The target is the bacterial small ribosomal subunit protein uS8.

Target sequence (residues cited without a prefix): MLQVMSYVNAPIHDLLIRIKNAYMARKPLVEGVSFSNFKQQVLELLKQYGFIKNLEIVEEDGKKFINIYLNPVKDSINDIPNVKFYSKPSRAWYVRSKDIHTVAGGKGIGIISTSQGLMAAHVAKQKKIGGELIAEIY

Starting antibody Fv (heavy chain H: and light chain L:, each numbered sequentially): VH: QVQLVQSGAEVKKPGASVKVSCKASGYTIGLNIAHWVRQAPGQGLEWMGRIKIYMGKTKYAPRLQDRVTMTRDTSTSTVYMELSSLRSEDTAVYYCARYKGTQLMLYWGQGTTVTVSS VL: DVVMTQSPLSLPVTLGQPASISCKSSQSLVKSDGDTYLHWFQQRPGQSPRRLIYKVSNRASGVPDRFSGSGSGTDFTLKISRVEAEDVGVYYCMQSLQSPLTFGQGTRLEIK

Predicted complex (target, then binder):
Amino acid sequence: MLQVMSYVNAPIHDLLIRIKNAYMARKPLVEGVSFSNFKQQVLELLKQYGFIKNLEIVEEDGKKFINIYLNPVKDSINDIPNVKFYSKPSRAWYVRSKDIHTVAGGKGIGIISTSQGLMAAHVAKQKKIGGELIAEIY
Amino acid sequence: QVQLVQSGAEVKKPGASVKVSCKASGYTIGLNIAHWVRQAPGQGLEWMGRIKIYMGKTKYAPRLQDRVTMTRDTSTSTVYMELSSLRSEDTAVYYCARYKGTQLMLYWGQGTTVTVSS
Amino acid sequence: DVVMTQSPLSLPVTLGQPASISCKSSQSLVKSDGDTYLHWFQQRPGQSPRRLIYKVSNRASGVPDRFSGSGSGTDFTLKISRVEAEDVGVYYCMQSLQSPLTFGQGTRLEIK
Repeated sequence: MLQVMSYVNAPIHDLLIRIKNAYMARKPLVEGVSFSNFKQQVLELLKQYGFIKNLEIVEEDGKKFINIYLNPVKDSINDIPNVKFYSKPSRAWYVRSKDIHTVAGGKGIGIISTSQGLMAAHVAKQKKIGGELIAEIY
Repeated sequence: QVQLVQSGAEVKKPGASVKVSCKASGYTIGLNIAHWVRQAPGQGLEWMGRIKIYMGKTKYAPRLQDRVTMTRDTSTSTVYMELSSLRSEDTAVYYCARYKGTQLMLYWGQGTTVTVSS
Repeated sequence: DVVMTQSPLSLPVTLGQPASISCKSSQSLVKSDGDTYLHWFQQRPGQSPRRLIYKVSNRASGVPDRFSGSGSGTDFTLKISRVEAEDVGVYYCMQSLQSPLTFGQGTRLEIK
């Protein structure tokens, strides 16, 4: 199996839910996320667009984990991100580049898995490539 | 620069308890795990356990787990180790050591001497 | 528990000469990620331990080039290419592959 996209998306779905829940609880940190390269790529993208403050790899007992530092929440409407899921473990949601649209009036990003890797959906549109739309965060 | 400052020396009688503190100062972000290591006089190092700072999750050395308790206060960047039912063989210097990222035991406190004598 | 065994336990060395300390683990310290979870600590007289070498061969920040680590699986070595007066102290290997974390007995390095 060269690609098992549905299995990759299930951990990302759980990751994004865990981040949303931590913001709702006004936690400064999500601690001890099990490491994977794909999770790190998603989190680097979220950091790039300001949805998390930072991430850090931690090792314990020969295992790697990710700690995710969250932005402070002053105003739940503006400071807590919303997540809209498109692909699910049982069903992928593919989009063509021409069908990619602006997220939340430019305040958010789509997270898309393409033949050229994980990227923001508007970057995939600029490259004229489609892919599996995992989620939108705004 | 991170500094770890531990509480002062203690003299205890057998059967008592001791609680040692370790306060981090400086840039404490990334100091997610604190370890406790002790050293009896003239002896080597013994790992006692560790606490994850944010969630407070603990893991203890099996031979101490019924007597040791580790806690923390995130608002003061302070961790605590309490050892109960003290015996003379618990006489040691007790060190805290903390992680940064993937750097196991990067920072060490100055040590706290605990003497257990009747 | 993983047992860590150091030799020698006492190491008198002439200033400027090399020193070598052996550490053996009761089981392999290699993880499937390719990393080996063996570390070296130095404790100078009257001081707290400090980390010298992590994951076999990586020098911690501020550790001089004269310190090097090597080994694989269960057999590891710490070398000091030219011993200086400041190198006096006790050296410990430690494994972090599994809890409880365990240290070797220590090697006391002294100047002849």

All structures and outcomes described here come from computational predictions of the interface, and none has been measured.

The first round introduces L:K55P into the starting design, which serves as the initial template, and predicted affinity decreases. In the template, L:Lys55 of CDR-L2 forms a salt bridge with Glu59 of the target. Proline has no charge to offer this carboxylate and also constrains the backbone. Either effect could account for the loss, although the variant cannot be placed reliably on the target.

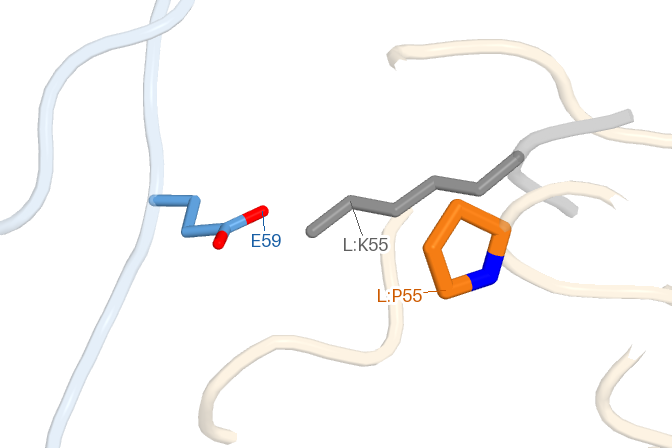
The L:K55P site beside Glu59, with the old side chain in gray, the new one in orange and the target residue in blue. Throughout, dashed lines are the polar contacts of just the one model drawn; a bond that most other predictions lack is treated as absent in the text.

Round two tests L:S99H in CDR-L3 and gives a predicted loss. L:Ser99 hydrogen bonds to target Asp61 through both its backbone and its hydroxyl. The model settles on no clear binding mode for the histidine variant, perhaps because an imidazole ring is too large to reproduce this close arrangement.

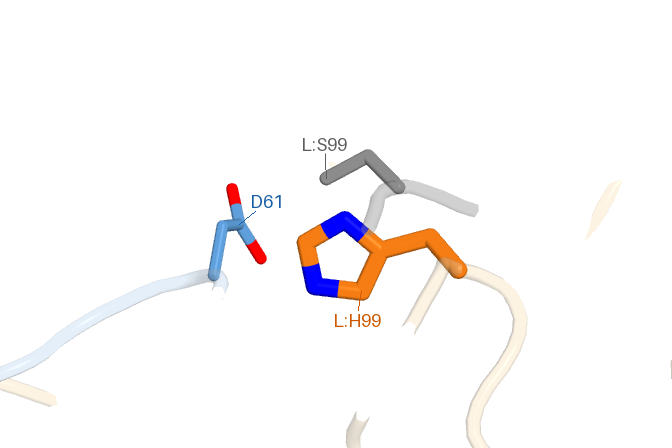
The L:S99H mutation with target Asp61.

In round three, H:K59R, H:T102E and L:Q98D are made together, and predicted affinity decreases. In the template, H:Lys59 pairs with target Asp61, H:Thr102 rests against Ile57 and Glu59, and L:Gln98 grazes Asp61. Arginine preserves the positive charge, but the other two mutations bring carboxylates toward acidic target residues. Repulsion is therefore plausible, though the variant's pose is uncertain and no single mutation can be blamed.

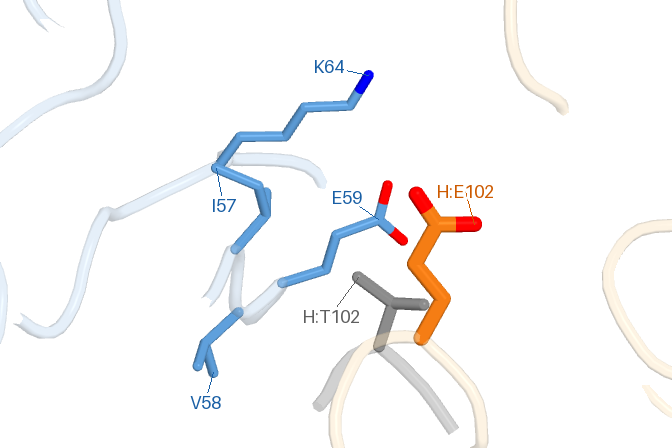
H:T102E, with the variant overlaid on the template's pose, near target Ile57, Val58, Glu59 and Lys64.

Round four combines L:K31A with L:L97I, producing a predicted gain. L:Ala31 in CDR-L1 packs against target Gly62 as the lysine does, and L:Ile97 in CDR-L3 stays on the margin of Asp61 and Gly62. Elsewhere, L:Tyr37 gains packing against Glu59, while H:Met55 loses its packing against Glu31. A short side chain at L:31 may let the target loop sit more comfortably, but the contacts offer no clear explanation. Both mutations enter the template.

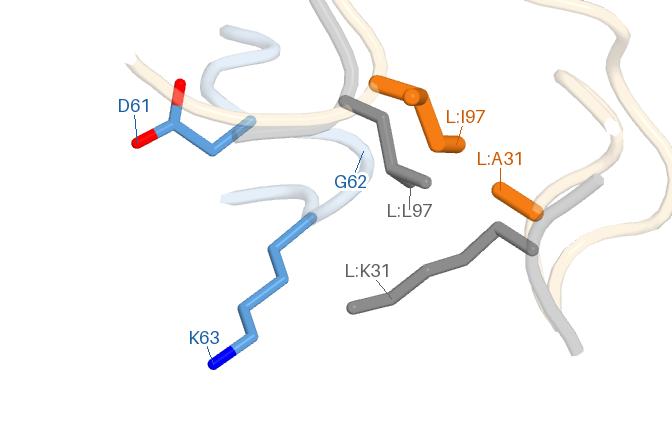
L:K31A and L:L97I around target Asp61, Gly62 and Lys63.

With L:K55V in round five, predicted affinity decreases. Valine makes no lasting contact with the target, so the salt bridge to Glu59 disappears. L:Asp35 is no longer close to that like-charged glutamate, and H:Met55 regains its packing against Glu31, yet these changes do not compensate. Together with the proline result, this suggests that the lysine's charge matters in its own right.

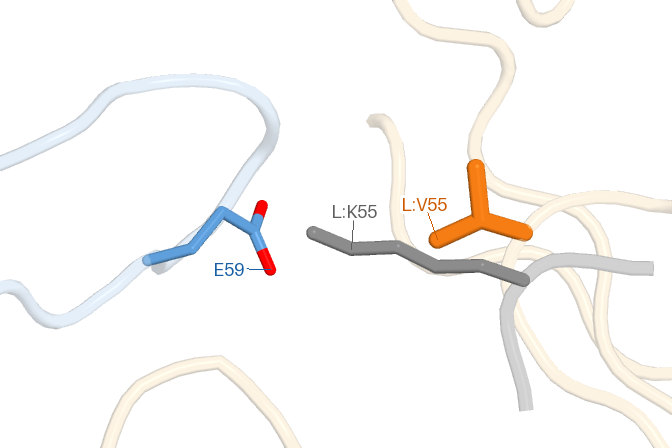
The L:K55V substitution and target Glu59.

Pairing H:G101E with L:K55R in round six leads to a predicted loss. The backbone of H:Gly101 in CDR-H3 hydrogen bonds to target Glu56, so a glutamate here would add bulk and negative charge beside an acid. Arginine at L:55 could in principle keep the salt bridge to Glu59, albeit with a different geometry. No dependable complex is obtained, and the two effects remain unseparated.

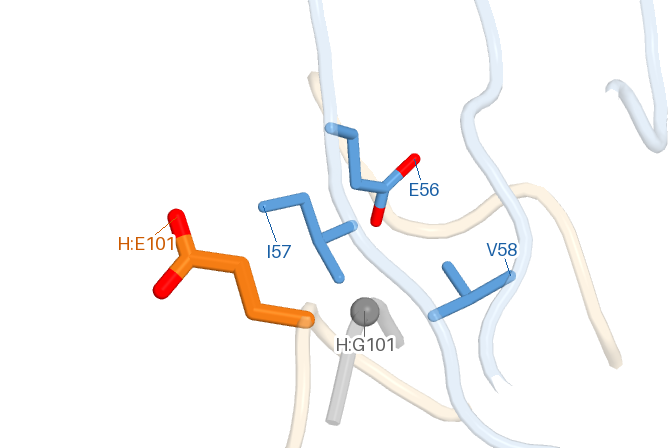
H:G101E alongside target Glu56, Ile57 and Val58.

Round seven applies H:G30R, H:Y54L and L:Q98K, and predicted affinity decreases. H:Arg30 packs against target Glu56 and Tyr69, which the glycine hardly reaches, but nearby H:Asn32 loses its hydrogen bond to Tyr69. H:Leu54 keeps the tyrosine's contact with Leu29 and gives up Pro28, while L:Lys98 remains peripheral to Asp61. H:Tyr99 also stops packing against Glu59, whereas H:Met55 returns to Glu31. The new packing apparently does not repay what is surrendered.

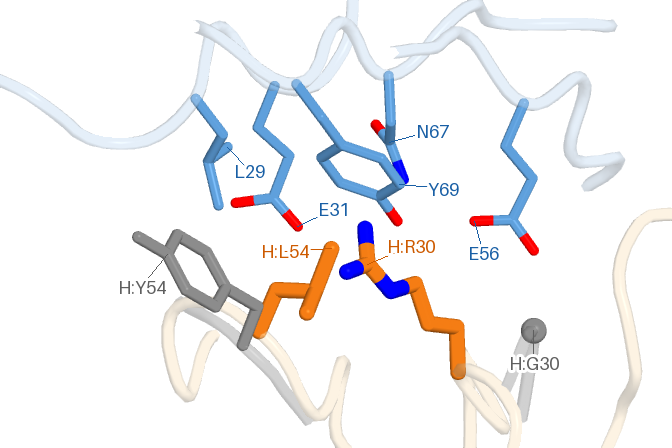
H:Y54L and H:G30R, with the old binder overlaid on the new pose, near target Leu29, Glu31, Glu56 and Tyr69.

The mutations of round eight, H:R50G and L:Q98S, bring a predicted loss. H:Arg50 in CDR-H2 forms a salt bridge with target Glu60 that glycine cannot make, whereas L:Gln98 only brushes Asp61. Removal of the charge pair is the likelier cause, but it is not tested alone and the variant's position on the target is unresolved.

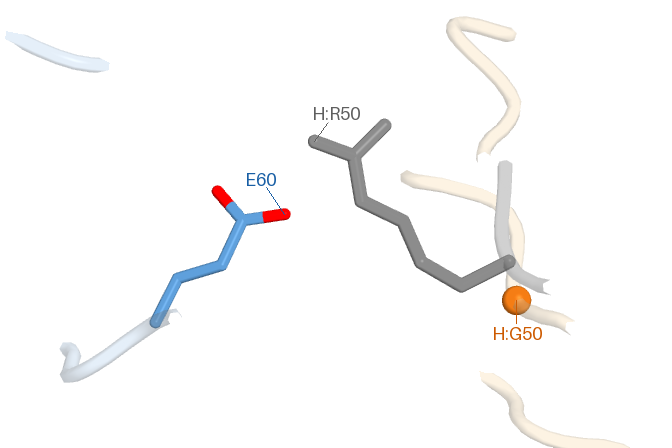
The H:R50G site with target Glu60.

Round nine makes the single mutation H:K59H, and predicted affinity is essentially unchanged. The lysine's salt bridge to target Asp61 gives way to a marginal histidine contact. Meanwhile, H:Arg50 acquires a salt bridge to Asp61 and packs against Glu60, which may make up the difference. The template keeps H:Lys59.

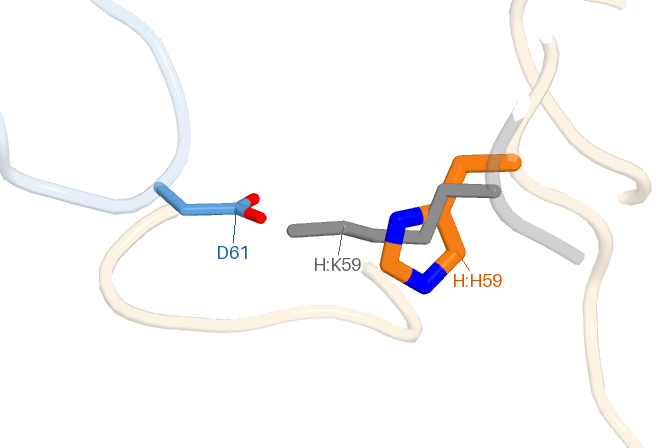
H:K59H next to target Asp61.

In round ten, L:A31N and L:S99K together cause a large predicted loss. Both positions face the same target loop, with L:Ala31 against Gly62 and L:Ser99 hydrogen bonded to Asp61. Lysine might seem a natural partner for aspartate, yet the variant has no well-defined bound structure. As with histidine at L:99, the site may lack room for a larger residue, although L:Asn31 could also contribute.

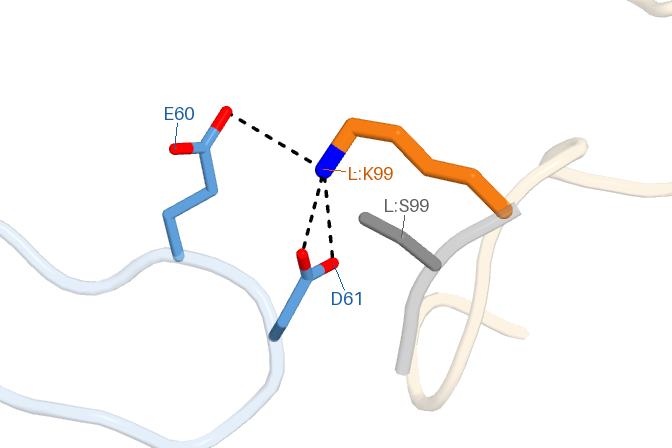
L:S99K beside target Glu60 and Asp61.

Round eleven introduces H:Y99Q in CDR-H3, and predicted affinity increases greatly. Glutamine retains the tyrosine's hydrogen bond to the backbone of target Glu59 without packing against that residue. The backbone of H:Gly101 exchanges its bond to Glu56 for one to the Glu59 main chain, L:Ile97 gains a main-chain hydrogen bond with Gly62, and H:Met55 packs against Glu31 again. A slimmer, flexible side chain probably allows the two backbones to meet more favorably. The mutation is carried forward.

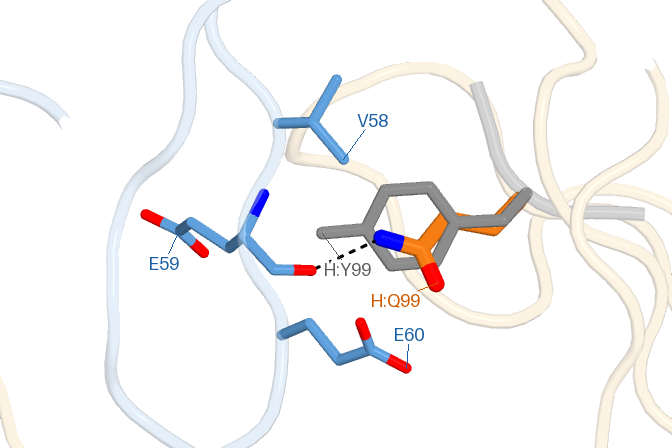
H:Y99Q with target Val58, Glu59 and Glu60.

Round twelve installs three tryptophans, H:N32W, H:Y54W and H:G101W, and predicted affinity decreases sharply. In the template, H:Asn32 hydrogen bonds to target Glu56, H:Tyr54 lies against Pro28 and Leu29, and H:Gly101 pairs with the Glu59 backbone. Indole rings could crowd these close contacts, especially where one replaces glycine, but there is no trustworthy pose in which to locate a clash.

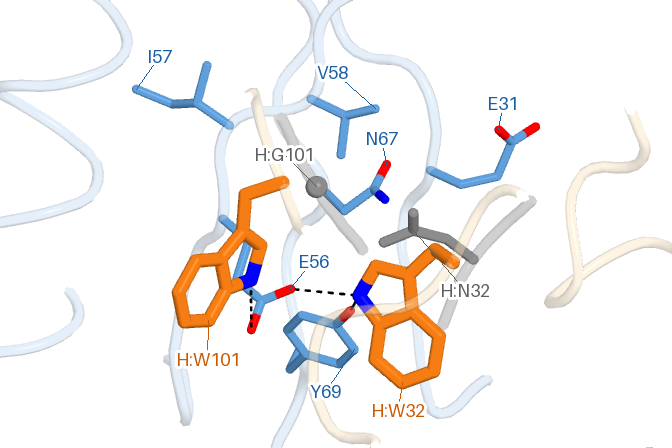
H:G101W and H:N32W near target Glu31, Glu56, Ile57, Val58, Asn67 and Tyr69.

Combining H:M55S, L:A31S and L:D33N in round thirteen yields a predicted gain. H:Ser55 replaces methionine's packing against target Glu31 with a hydrogen bond, a good match for a carboxylate. L:Ser31 keeps the contact with Gly62 and adds a hydrogen bond to its backbone, and L:Tyr37 now hydrogen bonds to Glu59. L:Asn33, like the aspartate, only skirts Gly62 and Lys64, but removes a negative charge near a largely acidic surface. Any of these changes may contribute, and all three mutations join the template.

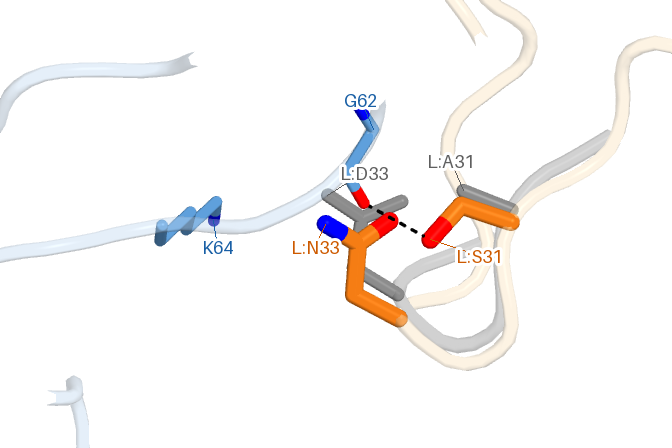
L:A31S and L:D33N with target Gly62 and Lys64.

Round fourteen tests H:I33L, H:R50G and H:G101A, and the result is a predicted loss. H:Leu33 lacks the isoleucine's faint contact with target Val58. H:Gly50 forfeits the salt bridge to Glu60, although H:Lys59 picks one up. H:Ala101 packs against Glu56 instead of bonding to the Glu59 backbone. H:Thr102 gains contact with Val58, but H:Asn32 loses its hydrogen bonds to Glu56 and Tyr69, and L:Ser31 its packing against Gly62. Overall, trading polar bonds for packing seems to suit this surface poorly.

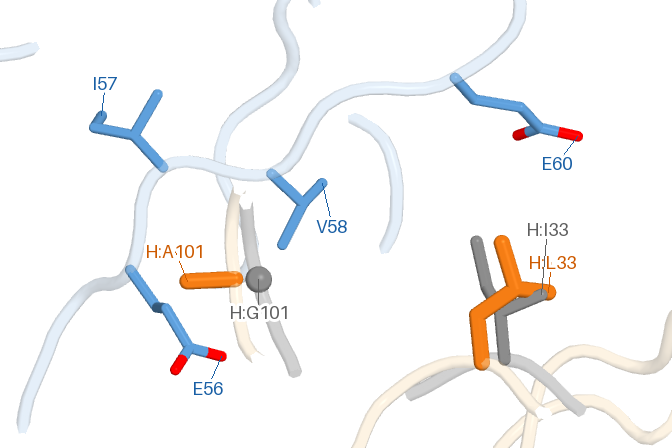
H:G101A and H:I33L near target Glu56, Ile57, Val58 and Glu60.

When H:Q99K and H:T102K are introduced in round fifteen, predicted affinity decreases. H:Lys99 still hydrogen bonds to the backbone of target Glu59, and H:Lys102 still rests against Ile57 and Glu59. However, H:Lys102 now lies close to the target's Lys64, and the main-chain bond between H:Gly101 and Glu59 is lost. Local repulsion, disturbed backbone pairing or both may be responsible.

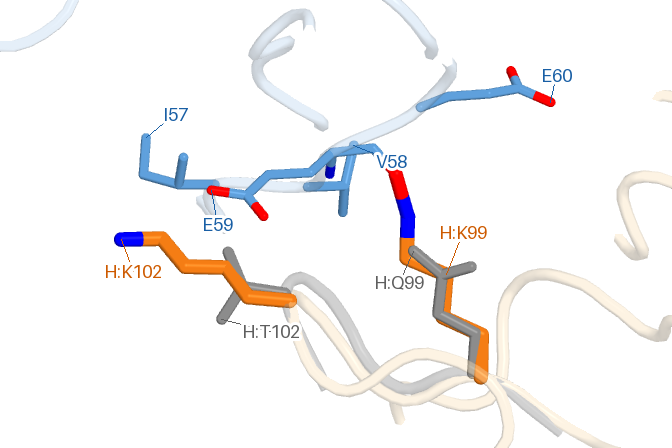
H:T102K and H:Q99K alongside target Ile57, Val58, Glu59 and Glu60.

The best design of the series is the template from round thirteen, which carries H:M55S, H:Y99Q, L:K31S, L:D33N and L:L97I relative to the start. It shows a large predicted gain over the starting design, and its interface is modelled with confidence.

Final sequence: VH: QVQLVQSGAEVKKPGASVKVSCKASGYTIGLNIAHWVRQAPGQGLEWMGRIKIYSGKTKYAPRLQDRVTMTRDTSTSTVYMELSSLRSEDTAVYYCARQKGTQLMLYWGQGTTVTVSS VL: DVVMTQSPLSLPVTLGQPASISCKSSQSLVSSNGDTYLHWFQQRPGQSPRRLIYKVSNRASGVPDRFSGSGSGTDFTLKISRVEAEDVGVYYCMQSIQSPLTFGQGTRLEIK

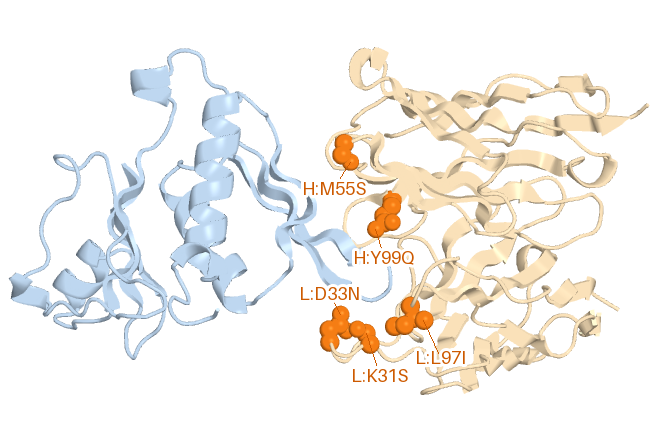
The final complex, with the target in pale blue, the binder in pale orange and side chains that differ from the start as orange spheres.

The predictions favor a binder that meets the acidic strand and loop from target Glu56 to Gly62 with well-placed positive charges and compact hydrogen-bonding residues. L:Lys55 pairs with Glu59, and H:Arg50 and H:Lys52 with Glu60, while the bridge from H:Lys59 to Asp61 appears replaceable. Glutamine is strongly preferred to tyrosine at H:99, and glycine at H:101 suits close backbone pairing with Glu59. Small polar side chains serve much of the rest: L:Ser99 at Asp61, L:Ser31 at Gly62, H:Ser55 at Glu31, and H:Asn32 at Glu56 and Tyr69. Packing comes mainly from H:Tyr54 against Pro28 and Leu29, H:Thr102 against Ile57 and Glu59, and L:Tyr37 against Glu59 and Gly62.

The predictions argue most directly against removing the charge at L:55 or enlarging L:Ser99. With less certainty, since the evidence comes from combined mutations, they also disfavor losing H:Arg50, adding a side chain at H:101, crowding the heavy-chain loops with tryptophan, or placing either charge at H:102, which lies within reach of both Glu59 and Lys64 of the target.